The target is a peptidase S24 from Nocardioides. The site is a patch of its beta strands and neighbouring loops, and the binder is a nanobody.

Target sequence: MEGEETGESGARGRSGARHPRFGMAVVRGDSMRPTLAPGDRLLVRYDARPAPGDVVVARFVDGTVVVKRAVERRDAGWWLLGDAAPVGVDSRHRGPVPDAAVLGVVRARLWPRPGRVPAPCRPGT

Starting nanobody: QLQLVESGGGLVQAGGSMRLSCAASGTTSDYAIGWHRQAPGKQRELVARILGILSYYDDSVKGRFTISRDNTKNTVYLQMNSLKVEDTAVYYCAAIRAGPRSTSAADVDYWGQGTQVTVSS

Predicted starting complex, target first:
Amino acid sequence: MEGEETGESGARGRSGARHPRFGMAVVRGDSMRPTLAPGDRLLVRYDARPAPGDVVVARFVDGTVVVKRAVERRDAGWWLLGDAAPVGVDSRHRGPVPDAAVLGVVRARLWPRPGRVPAPCRPGT
Amino acid sequence: QLQLVESGGGLVQAGGSMRLSCAASGTTSDYAIGWHRQAPGKQRELVARILGILSYYDDSVKGRFTISRDNTKNTVYLQMNSLKVEDTAVYYCAAIRAGPRSTSAADVDYWGQGTQVTVSS
């Protein structure tokens, strides 16, 4: 038996089921500064379709799981950038990220300062 | 082929702490790695899961358990604090390629053999 011992296969979308709709991400690195800082804990909604400007959790082709801003939809996927250009590795280096590799959309910061994730700061602000 | 070996289980008093380890042999970059537990007479349930920076915890363990990953050792840890008698179970390491959203046991690709955790009152 591969895990679940009940008839709970296919139990998606039900309230109270063991099918998570949300996860938590812990920010690493400085690529999302000043929007997000290392150690920030984020609420991530699985299965959400991103809109331009959303912050997402995604997996690059090398398997690295990252937090980036989904700037625009291109033919081959989402163009993901860190808010602290030129810091870090993002779509400038790896290209667009296919929809299947976008794992979820960040809905809120949970810790240390709970609240909505702000829009990116303009340069020089 | 991925093999998972658990260690760190044993007997602990209620209120105590314990850390479980899951050492993986093979490439784990495409897998979410986590822990399920099965108490006597109960169904196996997902406890916690990690994929890179993304983690999930069952409500019964939030704030008490922490999952973490050491990529240099290819090892996933479950730090269990403030243990309760209700946490007594066999804990299984599990790897799943279907991504962090799937909770179905049918989607688990590899299981460890399990390690007993017993919390005494």

Every structure and binding outcome here is computed, not measured. Residues are numbered sequentially along each chain, without an antibody numbering scheme.

At the start, the nanobody's CDR2 loop lies against the strands, forming backbone hydrogen bonds with target M24 and V26, while CDR3 reaches target Y46 and D47. Each round applies one or more swaps to the best design so far, called the template.

## Round 1: Y57I

Problem: Binder Y57, in CDR2, only grazes target M24. What does Y57I do?

Solution: Predicted affinity increases sharply, and this becomes the template. I57 has no lasting target contact, but the nanobody shifts and its L54 now also rests on target V57. Losing the bulky ring may let CDR2 settle better.

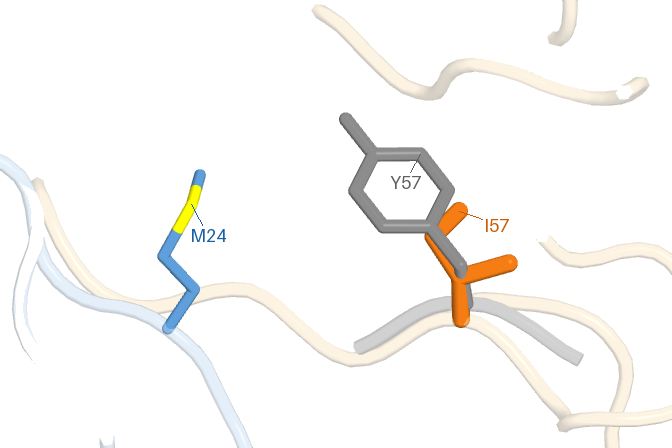
Y57I near target M24, with the old side chain gray, the new one orange and the target blue. Only one of the repeated predictions is pictured each time, with dashes for its possible hydrogen bonds; the text follows the consensus of the predictions, so the two can differ.

## Round 2: G52Y

Problem: Binder G52, in CDR2, lightly brushes target R28 and V65. How does G52Y fare?

Solution: The variant is predicted to bind far more weakly and is set aside. No reliable pose emerges. The loop may need glycine's small size or backbone freedom here.

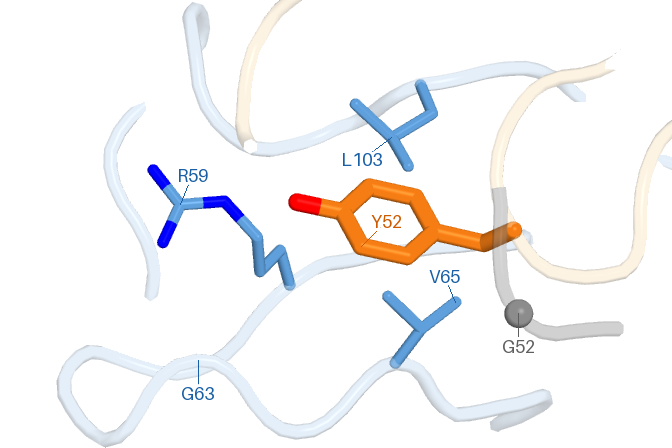
G52Y with target R59, G63, V65 and L103.

## Round 3: T103A/S104H

Problem: In CDR3, T103 hydrogen-bonds to the backbone of target R18 and leans on P20, while binder S104 has no regular partner. What follows from T103A/S104H?

Solution: Predicted affinity is about the same, so the template stays. In a shifted pose, A103 meets target Y46 and H104 hydrogen-bonds to target D47, perhaps offsetting the lost contacts.

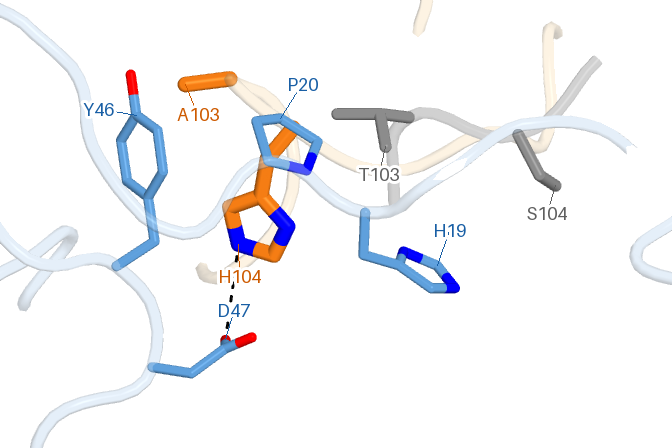
T103A/S104H with target H19, P20, Y46 and D47, the old binder overlaid on the new pose.

## Round 4: S55R/A98R

Problem: CDR2's S55 pairs backbone to backbone with target M24, and CDR3's A98 rests on target R59. What happens with S55R/A98R?

Solution: Predicted affinity decreases steeply, and neither swap is kept. The pose is uncertain. Long arginines could crowd the backbone pairing or repel target R59, but their effects cannot be separated.

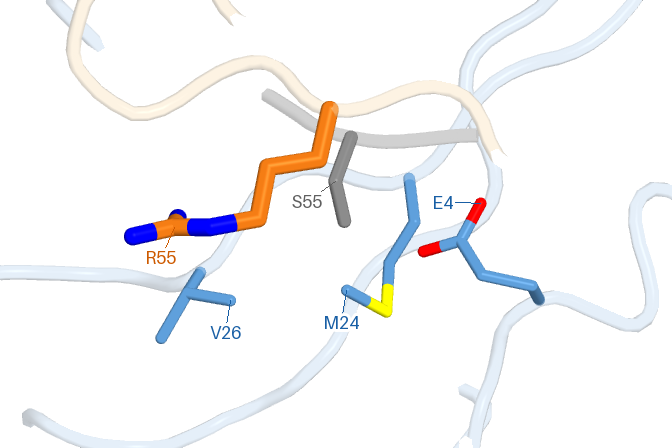
S55R with target E4, M24 and V26.

## Round 5: S55T/T103Q

Problem: Binder S55 bonds to target M24, and binder T103 contacts target R18 and P20. What does S55T/T103Q change?

Solution: This design is predicted to bind more weakly and is dropped. T55 keeps the backbone pairing and adds a hydrogen bond to target M24, while Q103 meets target H19 and Y46 in a shifted pose. These contacts do not explain the loss.

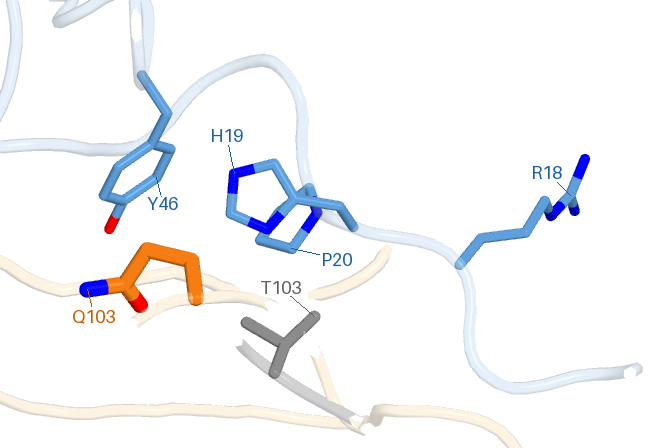
T103Q with target R18, H19, P20 and Y46.

## Round 6: D109N

Problem: Binder D109, in CDR3, has no persistent target contact. Does removing its charge with D109N matter?

Solution: Predicted affinity is essentially unchanged, and the template stands. N109 does not engage the target either, which probably explains why.

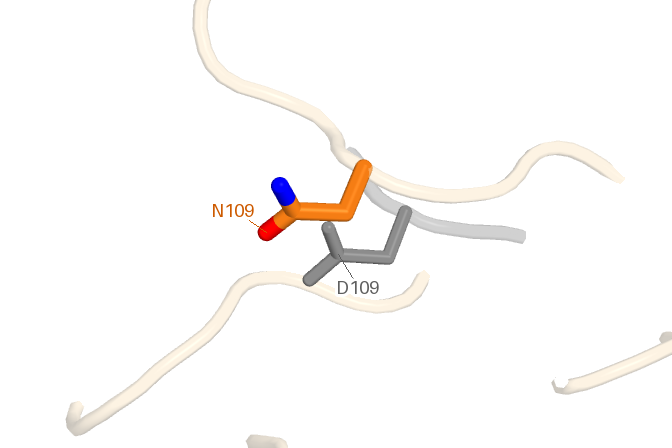
D109N, with no target residue near enough to draw.

## Round 7: R101F/D109N

Problem: CDR3's R101 hydrogen-bonds to target H19 and lies against H19 and D47, while binder D109 has no steady partner. How does R101F/D109N compare?

Solution: The pair is predicted to bind much more tightly, and both swaps enter the template. F101 nestles against target R21 and Y46, and its backbone bonds to D47. As the pose shifts, binder S29 gains a backbone hydrogen bond to target R59, L54 reaches target G23, and Y56 leaves target P20.

Since D109N alone made little difference, R101F probably drives the gain. An aromatic ring should suit both a tyrosine neighbour and an arginine's flat, charged tip.

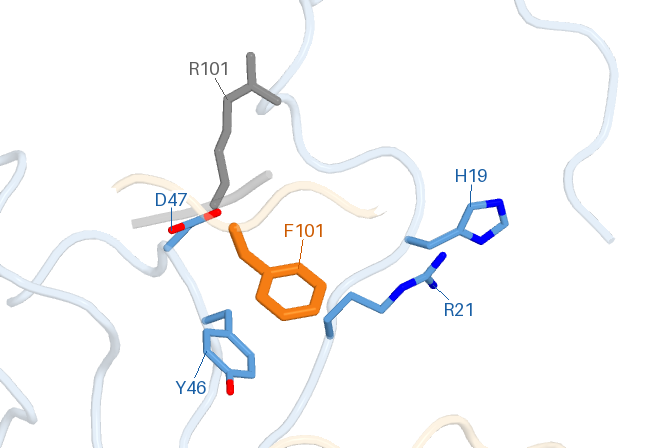
R101F with target H19, R21, Y46 and D47.

## Round 8: F101E

Problem: Binder F101 now contacts target R21, Y46 and D47. What is the effect of F101E?

Solution: Predicted affinity decreases greatly, so F101 stays. The variant has no dependable pose. Glutamate likely forfeits the ring's packing and brings a negative charge close to target D47.

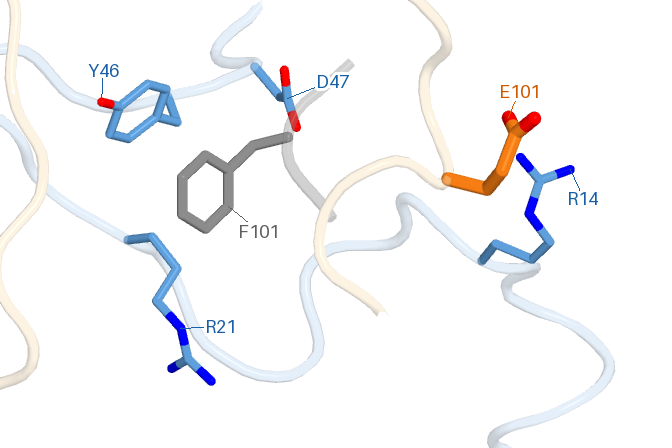
F101E overlaid on the template's pose, with target R14, R21, Y46 and D47.

## Round 9: A32F/S102R

Problem: Neither A32 in CDR1 nor S102 in CDR3 consistently touches the target. What comes of A32F/S102R?

Solution: The result is predicted to bind much more weakly and is discarded. F32 reaches target Y46, while R102 finds no partner. The nanobody moves, gaining contacts with target P20 and A100 but losing those of S29, L54 and Y56 with target R59, G23 and Y46, respectively. The new contacts may come at the cost of a better overall fit.

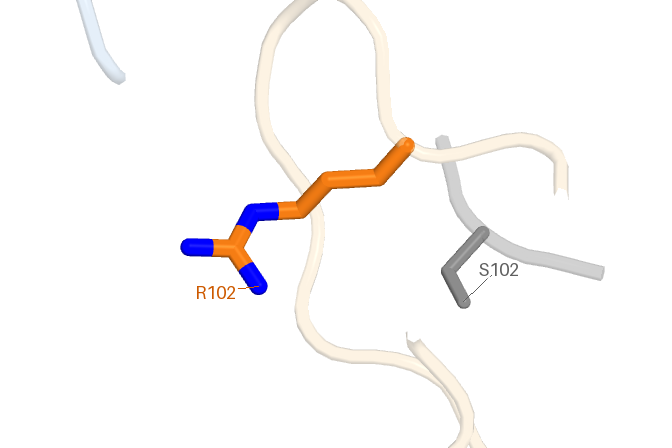
S102R, with no target residue within drawing range.

## Round 10: I53L/L54V

Problem: In CDR2, I53 sits among target A25, R28, V65 and V66 and pairs with the backbone of V26. Binder L54 touches target G23, V44, Y46, V57 and L103. How does I53L/L54V do?

Solution: There is a large decrease in predicted affinity, and the template holds. No clear pose is found. Both swaps stay hydrophobic, so shape probably matters at one or both positions.

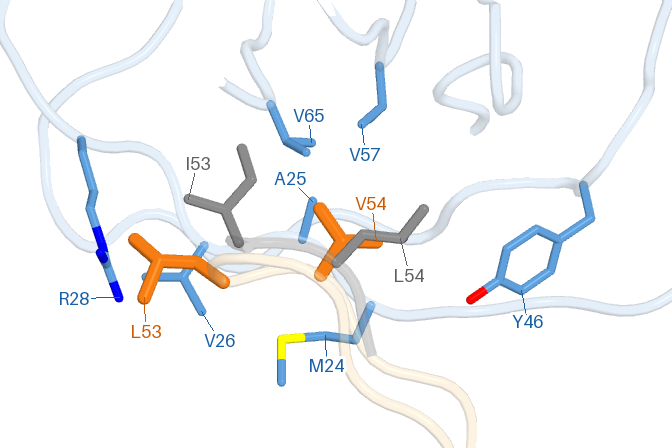
I53L/L54V overlaid on the template's pose, with target A25, V26, R28, Y46, V57 and V65.

## Round 11: L54I/G99S

Problem: Binder L54 occupies the hydrophobic patch around target V44 and V57, while CDR3's G99 just skims target L103. What about L54I/G99S?

Solution: Predicted affinity decreases markedly, and both swaps are left behind. With the pose unresolved, the cause could be isoleucine's branching near the backbone, the loss of a flexible glycine, or both.

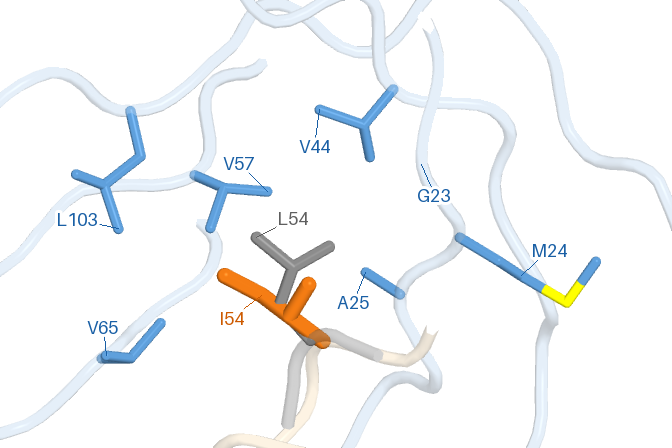
L54I with target G23, V44, V57, V65 and L103.

## Round 12: P100S/F101R

Problem: CDR3's P100 grazes target D47, and F101 lies on target R21 and Y46. Where does P100S/F101R lead?

Solution: This variant is predicted to bind far more weakly and is not kept. The pose shifts, S100 has no stable contact, and binder L54 leaves target G23. R101 touches target Y46 and bonds to its backbone but misses R21. Losing the ring is a plausible cause, though losing proline may contribute.

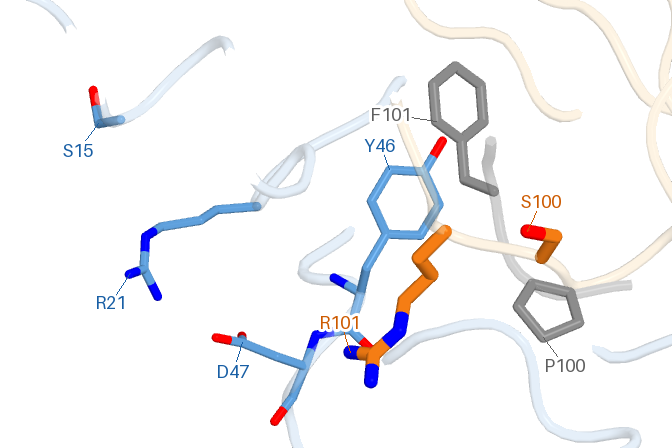
P100S/F101R with target S15, R21, Y46 and D47.

## Round 13: D30N/F101Q

Problem: CDR1's D30 forms a salt bridge with target R59, while binder F101 contacts target R21, Y46 and D47. What does D30N/F101Q bring?

Solution: Predicted affinity decreases substantially, leaving the template unchanged. In a shifted pose, N30 makes only a hydrogen bond to target R59. Q101 touches target Y46 and bonds through its backbone to H19, but loses R21 and D47. Both the missing charge pair and the missing ring may count.

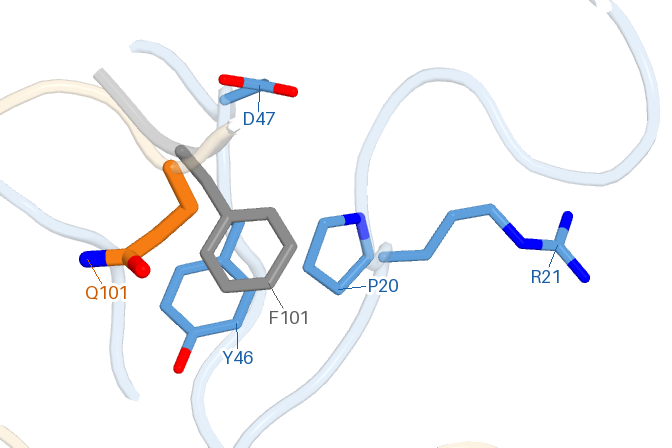
F101Q with target P20, R21, Y46 and D47.

## Round 14: I53F

Problem: Binder I53 fits against target A25, R28, V65 and V66 while pairing with V26. How does I53F affect things?

Solution: The nanobody is predicted to bind much more weakly, so I53 remains. The variant cannot be placed reliably. A ring may be too bulky to fit while preserving the backbone pairing.

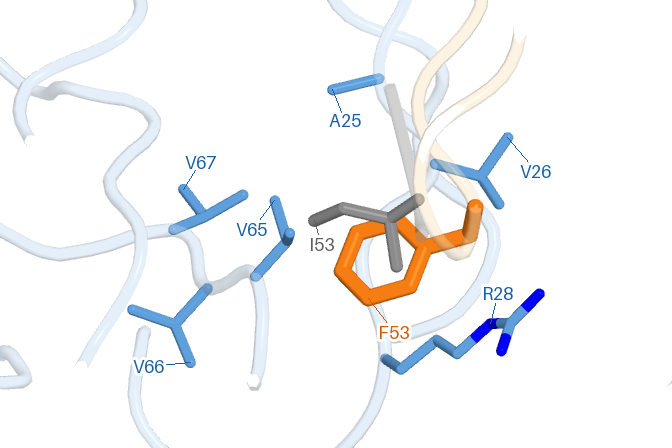
I53F overlaid on the template's pose, with target A25, V26, R28, V65, V66 and V67.

## Round 15: D107Q

Problem: Binder D107, in CDR3, makes no sustained target contact. What results from D107Q?

Solution: Predicted affinity decreases sharply, and the swap is dropped. There is no trustworthy pose, and the contacts offer no explanation. D107 might help hold CDR3 in shape.

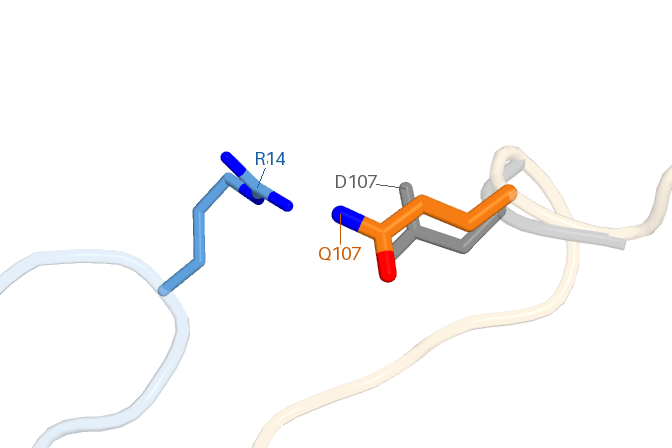
D107Q overlaid on the template's pose, with target R14.

## Round 16: P100S/T103V

Problem: Binder P100 and T103 only brush target D47 and R21, respectively. How does P100S/T103V turn out?

Solution: It is predicted to bind far more weakly and is set aside. Its pose is unclear. Both variants carrying P100S lose heavily, suggesting that proline braces the loop beside F101, though neither isolates that swap.

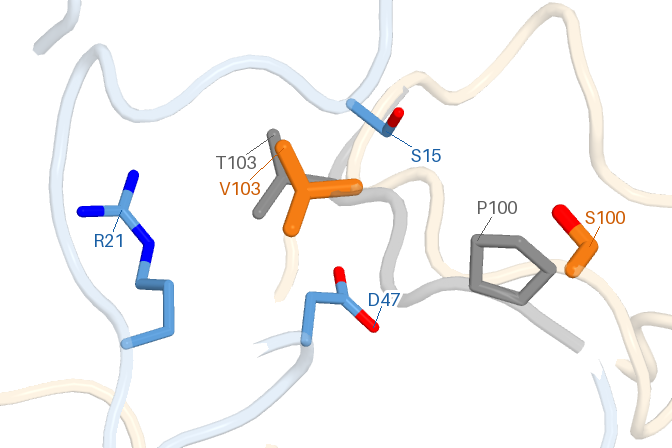
P100S/T103V overlaid on the template's pose, with target S15, R21 and D47.

## Round 17: L51W/S55V

Problem: In CDR2, L51 rests on target V65 and L103, and S55 pairs with target M24. What does L51W/S55V do?

Solution: A large decrease in predicted affinity leaves the template in place. No convincing pose appears. Tryptophan may overfill its space, or branched valine may disturb the pairing.

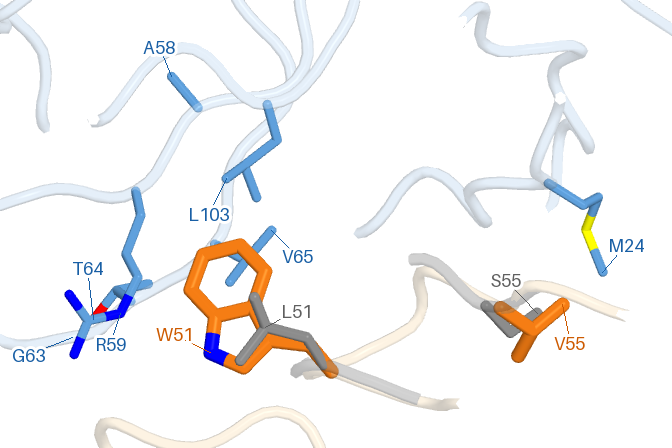
L51W/S55V overlaid on the template's pose, with target M24, R59, V65 and L103.

## Round 18: Y56F

Problem: Binder Y56, in CDR2, lies against target R21 and Y46. What happens when Y56F removes its hydroxyl?

Solution: Predicted affinity holds about level, and the template keeps Y56. F56 still touches target Y46, though no longer R21, suggesting that the hydroxyl adds little.

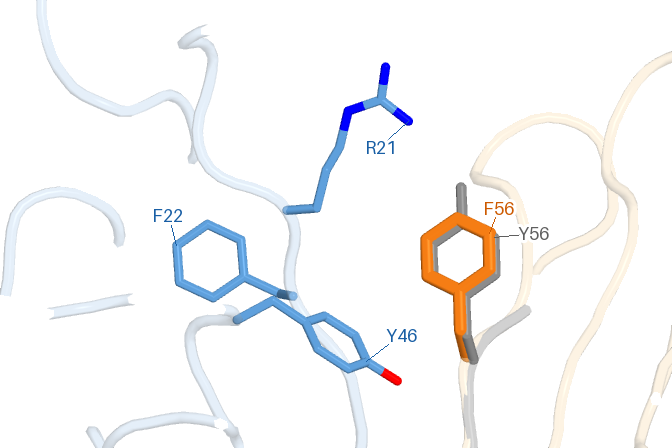
Y56F with target R21, F22 and Y46.

## What this target wants

The best design carries Y57I/R101F/D109N. It is predicted to bind far more tightly than the starting nanobody, with a confidently modelled interface.

Final sequence: QLQLVESGGGLVQAGGSMRLSCAASGTTSDYAIGWHRQAPGKQRELVARILGILSYIDDSVKGRFTISRDNTKNTVYLQMNSLKVEDTAVYYCAAIRAGPFSTSAADVNYWGQGTQVTVSS

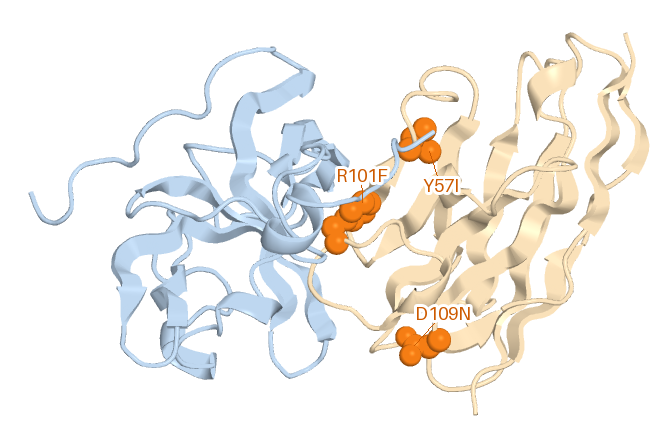
The final complex, with the target pale blue, the binder pale orange and the side chains changed from the start as orange spheres.

The predictions favor a CDR2 that pairs its backbone with target V26 and M24 through I53 and S55, while aliphatic L51, I53 and L54 cover the hydrophobic strands. They prefer glycine to tyrosine at binder position 52, and isoleucine to tyrosine at 57. Either tyrosine or phenylalanine serves at 56.

In CDR3, they favor phenylalanine at 101, against target R21 and Y46, over the charged and polar alternatives tried. Binder S29, acidic D30 and small A98 complete the interface around target R59, although their individual worth is untested.

The predictions argue against extra bulk at binder positions 52 and 53, negative charge at 101, and replacing D107 with glutamine, despite its lack of steady contact. Paired swaps also suggest caution about reshaping L51, L54 or S55, or giving up G99 or P100.